# Side-chain changes at a nanobody interface with a DUF4367 protein

The target was a DUF4367 domain-containing protein from Burkholderia.

Target sequence: MSDFEFDISVDHAFDRSGGKAVLIKFSAPVVELNVYVSIVDVGKIIHFGRRGSDYALVGESANSSVHWKREDGDVYVLVGEDQEVWDFSIVINDDLLDQVISEIENLP

Starting nanobody, numbered sequentially along the chain: QVQLQESGGGLVQAGGSLRLSCAASGRTDSIFVVGWFRQAPGKEREFVATVIFSNDKTVYADFVKGRFTLSRDNAKNMVYLQMNSLKPEDTAVYYCGAITGGYIARRAEFYQYWGQGTQVTVSS

Backbone model:
Amino acid sequence: MSDFEFDISVDHAFDRSGGKAVLIKFSAPVVELNVYVSIVDVGKIIHFGRRGSDYALVGESANSSVHWKREDGDVYVLVGEDQEVWDFSIVINDDLLDQVISEIENLP
Amino acid sequence: QVQLQESGGGLVQAGGSLRLSCAASGRTDSIFVVGWFRQAPGKEREFVATVIFSNDKTVYADFVKGRFTLSRDNAKNMVYLQMNSLKPEDTAVYYCGAITGGYIARRAEFYQYWGQGTQVTVSS
Repeated sequence: MSDFEFDISVDHAFDRSGGKAVLIKFSAPVVELNVYVSIVDVGKIIHFGRRGSDYALVGESANSSVHWKREDGDVYVLVGEDQEVWDFSIVINDDLLDQVISEIENLP
Repeated sequence: QVQLQESGGGLVQAGGSLRLSCAASGRTDSIFVVGWFRQAPGKEREFVATVIFSNDKTVYADFVKGRFTLSRDNAKNMVYLQMNSLKPEDTAVYYCGAITGGYIARRAEFYQYWGQGTQVTVSS
């Protein structure tokens, strides 16, 4: 139930270095998580989203690394230095992640 | 709205144990996580532990590993922090906080609701 309360959007963007990126935005009433993924790394998140792996280090949010972790049917989007030293995470499901991947692939 | 009330604090000798309780009321079906923080005089609120209500997974701060156990009783809307092997440096006001937004955090500024706190004092 709560994992369908995030709105998502994917748009063209630029990363901190001015390189081409996509912006994945997760929005809920009290929180907005913005994940910038460099164009050269987009394949990594697609691979993770298609269950090619249960972990990916891809993207940045607020100058911190983003770690994607699948565990026991849940997907964690962790913001911090590593999987054990993180400040913030959202919990989503694979259905929402599939929507994100679809929007990335269909981005004009 | 969510209301939280801590209890179970007190004075205990080093090496002793205490069990803190966090009673939740109001719109408790909206709670995604409940976490425990502590604050010693002159310091910021420090993350202790949190539990995710959807899957009962727990996250602990490194300094409490092996000494504190977080659990909950869904029927009573209670979250418990069992504190064992207490040390003088565990002396603090302990707060429970809640998040309703579908996210987890280890920093107090992300928690939306707070109790009033319960004092824990560990004497040497």

All structures and binding effects were model predictions, and experiments might show otherwise.

## CDR1 and CDR3 along the target strand

Trial 1 made the change Phe32→Met in the binder's CDR1, where the ring had rested on target Val91. Predicted binding was weaker, and the starting design remained the incumbent. The variant could not be placed reliably, so no contacts explained the loss.

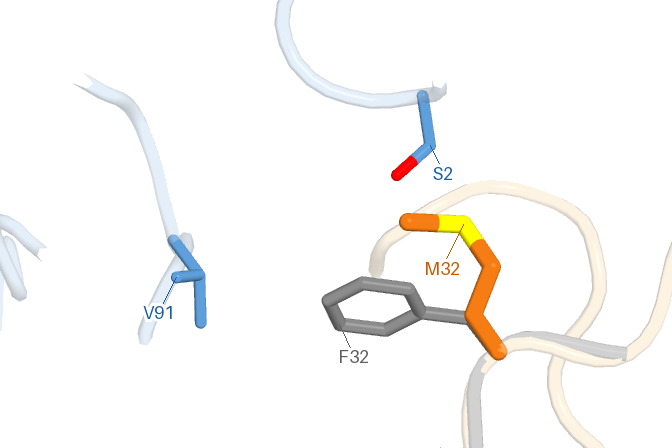
Phe32→Met overlaid on the earlier pose, with the old side chain gray, the new one orange, and target Ser2 and Val91 blue. Throughout, dashed lines are the polar contacts of just the one model drawn; only those that persist from model to model count as bonds in the text.

Trial 2 introduced Gly101→Pro + Arg106→Gln in CDR3. The glycine had grazed target Val30, while the arginine lay against target Trp86 and hydrogen-bonded to the backbones of Glu84 and Asp87. The predicted effect was negative. No dependable complex emerged, and either a constrained loop or a shorter, uncharged side chain could have been responsible.

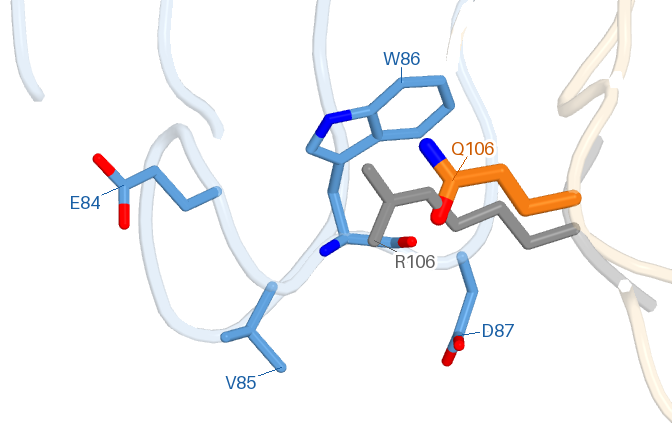
Arg106→Gln overlaid on the earlier pose, near target Glu84, Trp86 and Asp87.

In trial 3, Gly102→Asn replaced a residue that only brushed target Phe6, Ile90 and Val91. The change was predicted to be beneficial and entered the incumbent. The asparagine formed a main-chain hydrogen bond with target Val91, probably extending the pairing between CDR3 and the target strand.

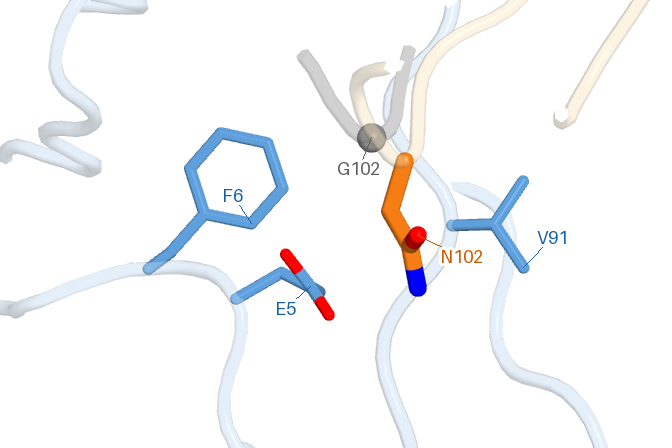
Gly102→Asn with target Glu5, Phe6 and Val91.

Trial 4 tested Arg106→His, where the arginine had contacted target Trp86 and bonded to the backbones of Glu84, Trp86 and Asp87. Predicted binding was much weaker. No reliable pose was found, but histidine plausibly lacked the reach and charge to engage the target backbone at Glu84.

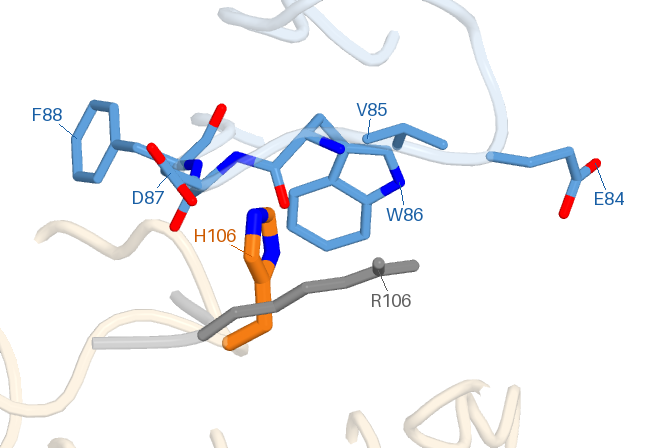
Arg106→His overlaid on the earlier pose, beside target Glu84, Trp86 and Asp87.

## The surface around target Trp86 and Phe88

Trial 5 combined Val59→Trp + Tyr103→Trp. The CDR2 valine had touched target Trp86, and the CDR3 tyrosine had covered target Val31, Phe88 and Ile90. The predicted effect was strongly positive, and both changes were kept. Those contacts persisted, while binder Trp103 added target Val30 and binder Lys57 settled against target Tyr76. Larger rings probably buried more nonpolar surface, although this trial could not divide the credit.

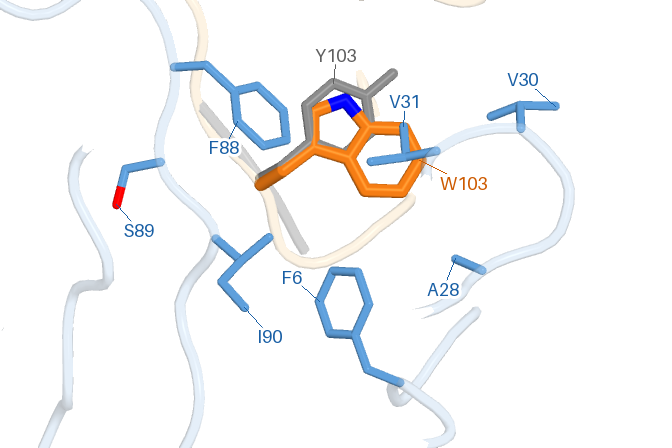
Tyr103→Trp among target Val30, Val31, Phe88 and Ile90.

Trial 6 made the change Arg107→Lys at a CDR3 position lying against target Asp87. It was predicted to be neutral and was not retained. Lysine kept the contact and added a salt bridge, whose benefit may have been offset by the cost of removing water from the charges.

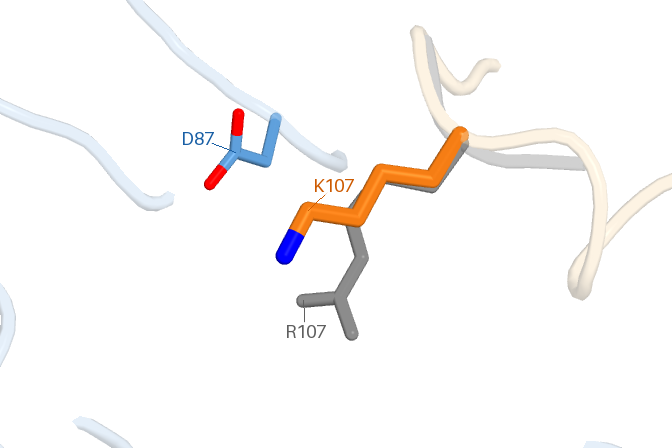
Arg107→Lys beside target Asp87.

Trial 7 paired Asn102→His + Ile104→Ala. The asparagine had bonded to target Ser2 and Val91; the isoleucine had touched target Tyr76, Trp86 and Ser89, pairing with the last through its backbone. Predicted binding was far weaker. With no trustworthy pose, lost hydrogen bonding and lost nonpolar packing both remained possible causes.

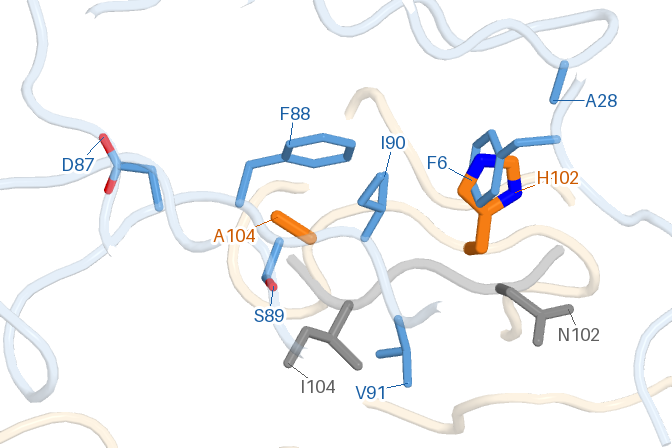
Asn102→His + Ile104→Ala overlaid on the earlier pose, near target Phe6, Ser89 and Val91.

In trial 8, Trp59→Gln replaced the ring resting on target Trp86. The change was predicted to be deleterious. Glutamine still reached that residue, but among other shifts, binder Ile52 and Lys57 lost their packing against target Tyr76. The bulky indole may therefore have helped seat the neighbouring CDR2 residues.

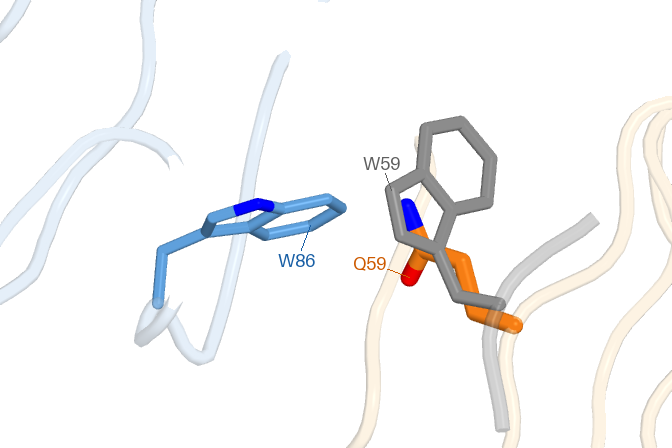
Trp59→Gln against target Trp86.

Trial 9 introduced Asn102→Asp + Arg106→Phe. The asparagine had bonded to target Ser2 and Val91, and the arginine had engaged target Glu84, Trp86 and Asp87. The predicted effect was strongly negative. No convincing complex was obtained, though both changes made the binder more negative, which may have suited this acidic target poorly.

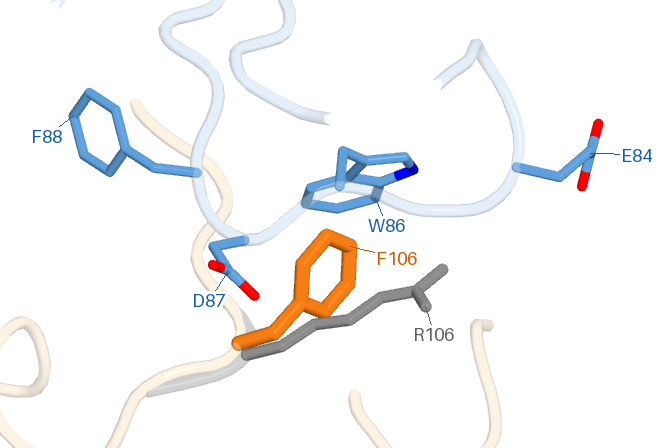
Arg106→Phe overlaid on the earlier pose, with target Glu84, Trp86 and Asp87.

Trial 10, Ile104→Val, shortened a side chain that had touched target Tyr76, Trp86 and Ser89. Predicted binding was stronger, and the variant became the incumbent. Valine retained only the packing against target Trp86 and the backbone bond to Ser89. The contacts did not explain the gain, although a smaller β-branched residue may have fitted the strand pairing more easily.

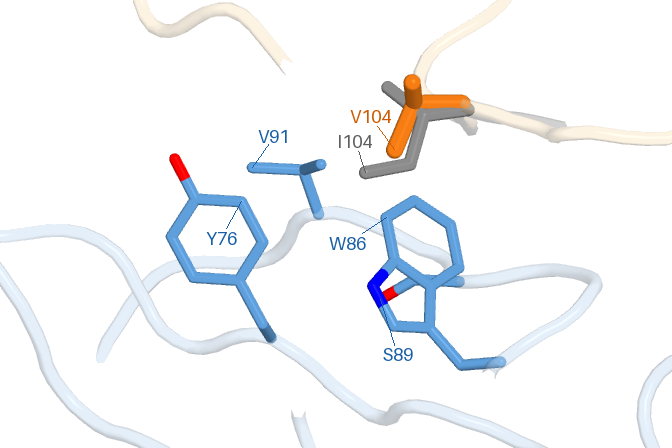
Ile104→Val with target Tyr76, Trp86 and Ser89.

Trial 11 applied Phe32→Ile + Val104→Tyr to residues resting on target Val91 and Trp86, respectively. The pair was predicted to be strongly deleterious. The binding geometry was uncertain; tyrosine may have crowded the strand, or the CDR1 ring may have been missed.

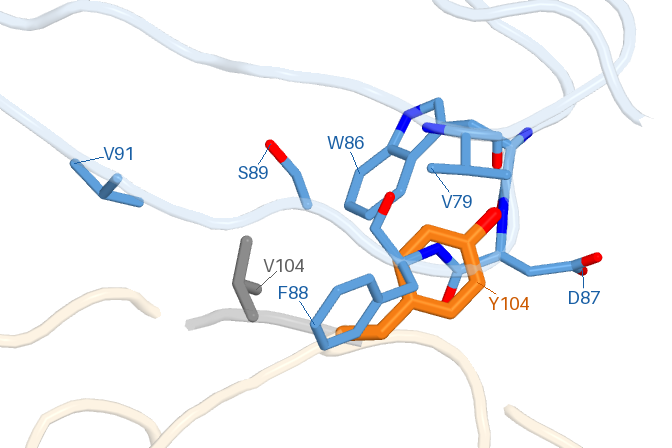
Val104→Tyr overlaid on the earlier pose, near target Trp86, Ser89 and Val91.

Trial 12 combined Arg106→Lys + Arg107→Lys. The first arginine had engaged target Glu84, Trp86 and Asp87, and the second Asp87 alone. The predicted effect was positive, and both lysines were carried forward. Local contacts were preserved, while binder Asp29, Phe32 and Asn102 gained contacts with target Met1, Ser2 and Phe6, respectively. The neutral result of trial 6 pointed to position 106 or the combination, although the background had since changed.

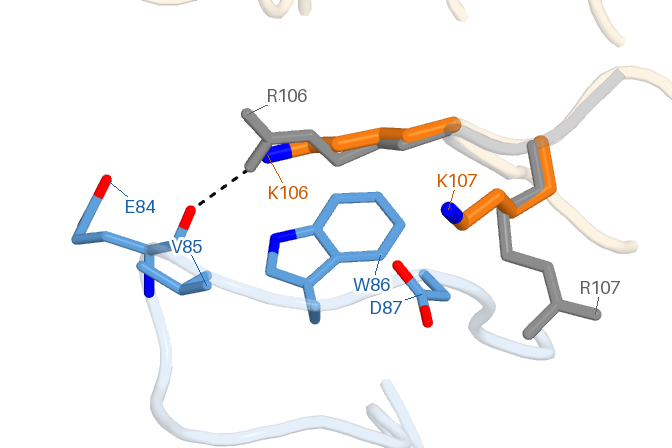
Arg106→Lys + Arg107→Lys beside target Glu84, Trp86 and Asp87.

## The target's N-terminus, Tyr76 and neighbouring aromatics

Trial 13 tested Ser30→Thr + Ile52→Val. The CDR1 serine had skimmed target Met1, Ser2 and Asp3, and the CDR2 isoleucine had leaned on target Tyr76. Predicted binding was weaker. Threonine remained peripheral, valine scarcely reached the tyrosine, and binder Lys57 and Thr100 lost packing against target Tyr76 and Asp3, respectively. Loosening at either site could have accounted for the result.

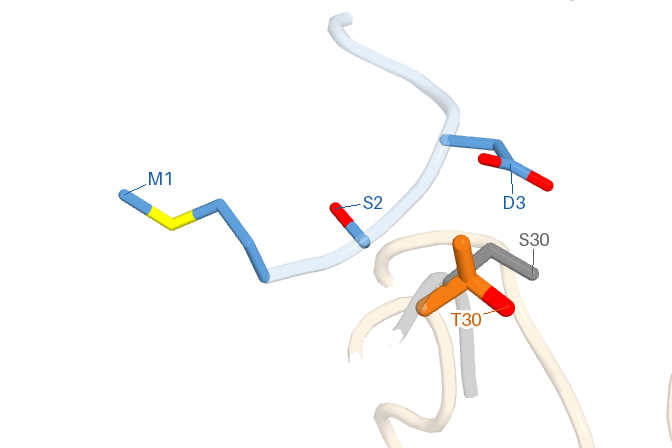
Ser30→Thr near target Met1, Ser2 and Asp3.

In trial 14, Ser30→Trp put a large ring where serine had lightly touched the target's first three residues. The predicted effect was negative. Tryptophan only grazed target Ser2, and target Asp3 lost its salt bridge to binder Arg27 and its hydrogen bonds to binder Thr100. The added bulk probably displaced the target's N-terminal segment.

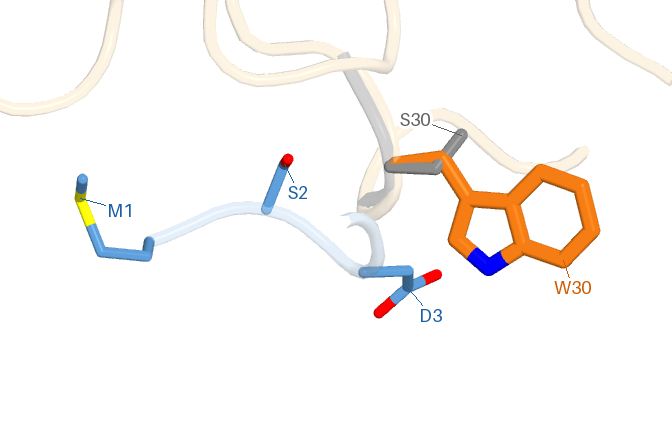
Ser30→Trp near target Met1, Ser2 and Asp3.

Trial 15 introduced Ile52→Thr + Phe110→Tyr at residues that had contacted target Tyr76 and Phe88, respectively. Predicted binding was much weaker. The new tyrosine kept its partner, but threonine hardly met target Tyr76, and binder Phe32 and Lys57 lost packing against target Ser2 and Tyr76. Each change brought a hydroxyl to a nonpolar contact, and either may have been costly.

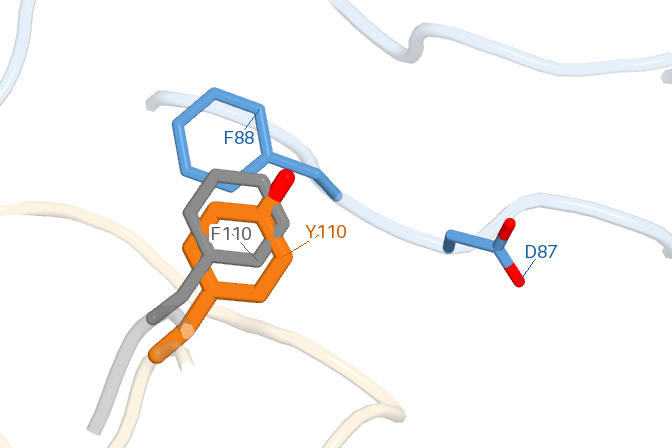
Phe110→Tyr beside target Asp87 and Phe88.

Trial 16 made the changes Trp59→Val + Lys107→Arg. The tryptophan had spanned target Tyr76 and Trp86, and the lysine had touched target Asp87. Together they were predicted to be strongly deleterious. Arginine kept its contact, but valine reached only Trp86. Despite gains along the strand, binder Asn55, Lys57 and Asn102 lost contacts with target Asp74, Tyr76 and Phe6, respectively. Trials 6 and 8 suggested that removing the indole was the larger cost.

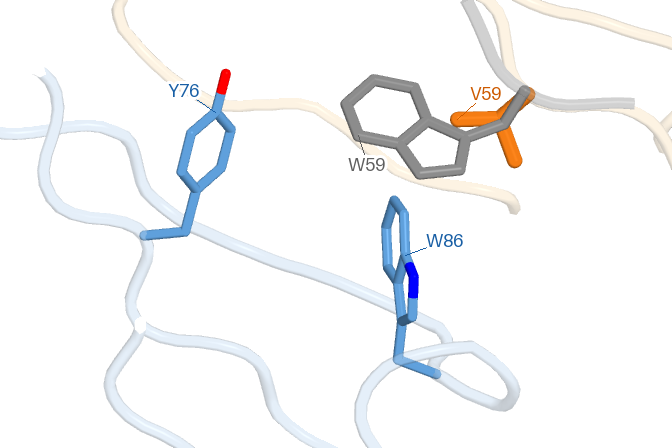
Trp59→Val with target Tyr76 and Trp86.

Trial 17 paired Arg27→Lys + Ile52→Val, altering a salt bridge to target Asp3 and a contact with target Tyr76. The predicted effect was negative. Lysine found no steady partner, valine barely reached the tyrosine, and binder Lys57 shifted its packing from target Tyr76 to Glu71. Both replacements may have been too short, and a new bond from binder Ser54 to target Asp74 apparently did not compensate.

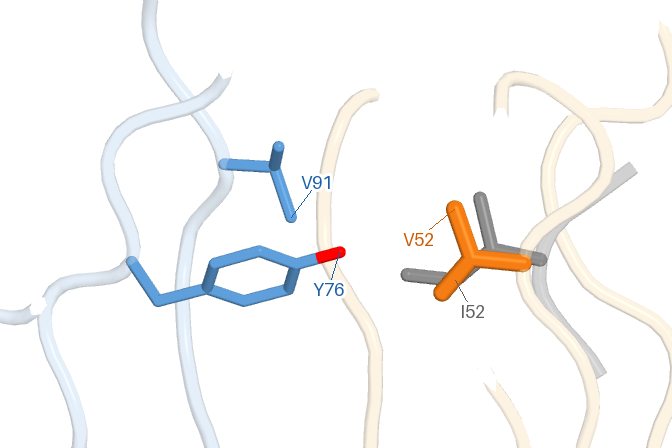
Ile52→Val with target Tyr76 and Val91.

In trial 18, Lys57→Asn replaced a residue that formed a salt bridge with target Glu71 and lay along Tyr76, close to the like charge of target Lys69. Predicted binding was weaker. Asparagine made only a hydrogen bond to target Tyr76, suggesting that lysine's ion pair and long aliphatic stem had outweighed any repulsion.

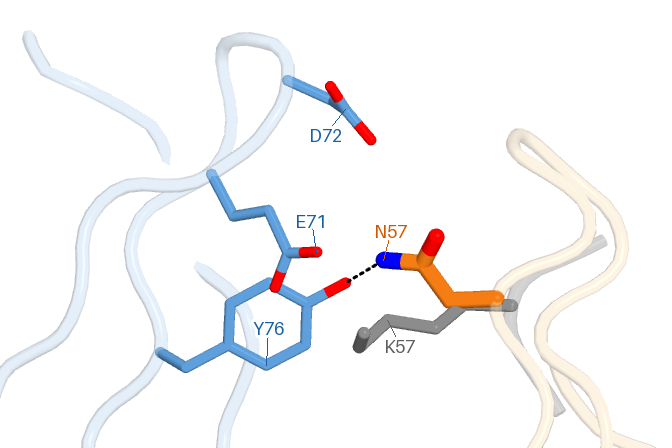
Lys57→Asn near target Glu71, Asp72 and Tyr76.

Trial 19 combined Trp103→Tyr + Lys106→Arg. The tryptophan had covered target Phe4, Val30, Val31, Phe88 and Ile90, while the lysine engaged target Glu84, Trp86 and Asp87. The pair was predicted to be deleterious. Arginine added a bond to the backbone of target Trp86, but tyrosine lost target Phe4 and Val30, and binder Thr100 lost packing against target Asp3. Reduced nonpolar coverage was a plausible cause, though neither change was isolated.

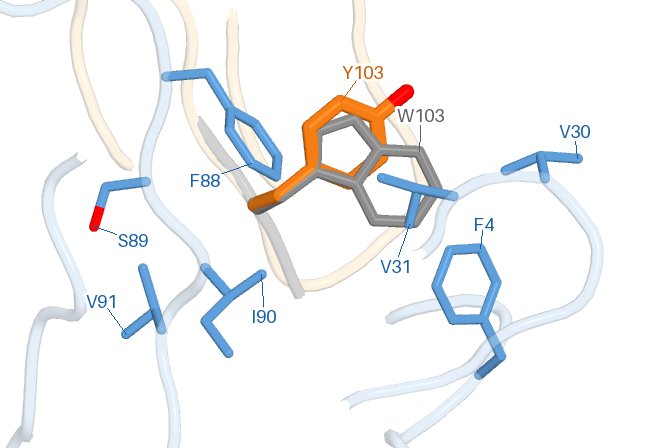
Trp103→Tyr among target Phe4, Val30, Val31, Phe88 and Ile90.

## The interface as a whole

The best design was the incumbent from trial 12, carrying Val59→Trp + Gly102→Asn + Tyr103→Trp + Ile104→Val + Arg106→Lys + Arg107→Lys. Its predicted binding was much stronger than that of the starting nanobody, and its interface was modelled with confidence.

Final sequence: QVQLQESGGGLVQAGGSLRLSCAASGRTDSIFVVGWFRQAPGKEREFVATVIFSNDKTWYADFVKGRFTLSRDNAKNMVYLQMNSLKPEDTAVYYCGAITGNWVAKKAEFYQYWGQGTQVTVSS

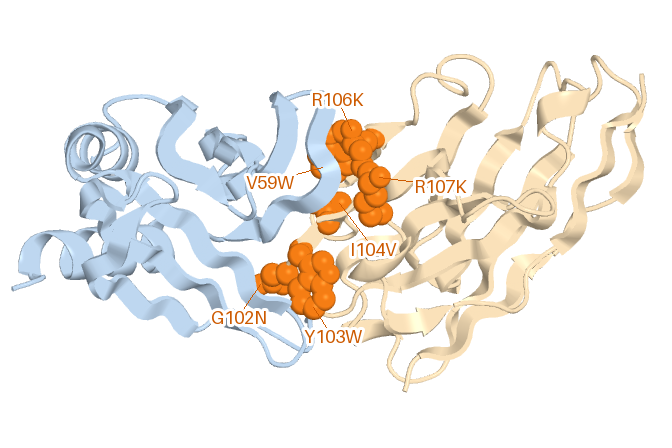
The final complex, with the target pale blue, the binder pale orange and the changed side chains as orange spheres.

The predictions favored a CDR3 whose backbone at positions 102, 104 and 106 paired with target Val91, Ser89 and Asp87. The preferred binder side chains were asparagine at 102, a compact branched residue at 104 and a long, positively charged one at 106, while 107 accepted lysine or arginine. Aromatic residues flanked this pairing: binder Trp59 against target Tyr76 and Trp86, binder Trp103 across the nonpolar patch around target Phe88, and binder Phe32 and Phe110 on target Val91 and Phe88.

At the margins, the predictions favored keeping binder Arg27 and Lys57 opposite target Asp3 and Glu71, and binder Ile52 against target Tyr76. They disfavored bulk at binder position 30, methionine at 32, asparagine at 57, glutamine at 59 and histidine at 106. On the less certain evidence of paired changes, they also argued against shortening binder residue 52 or making residue 104 either very small or aromatic.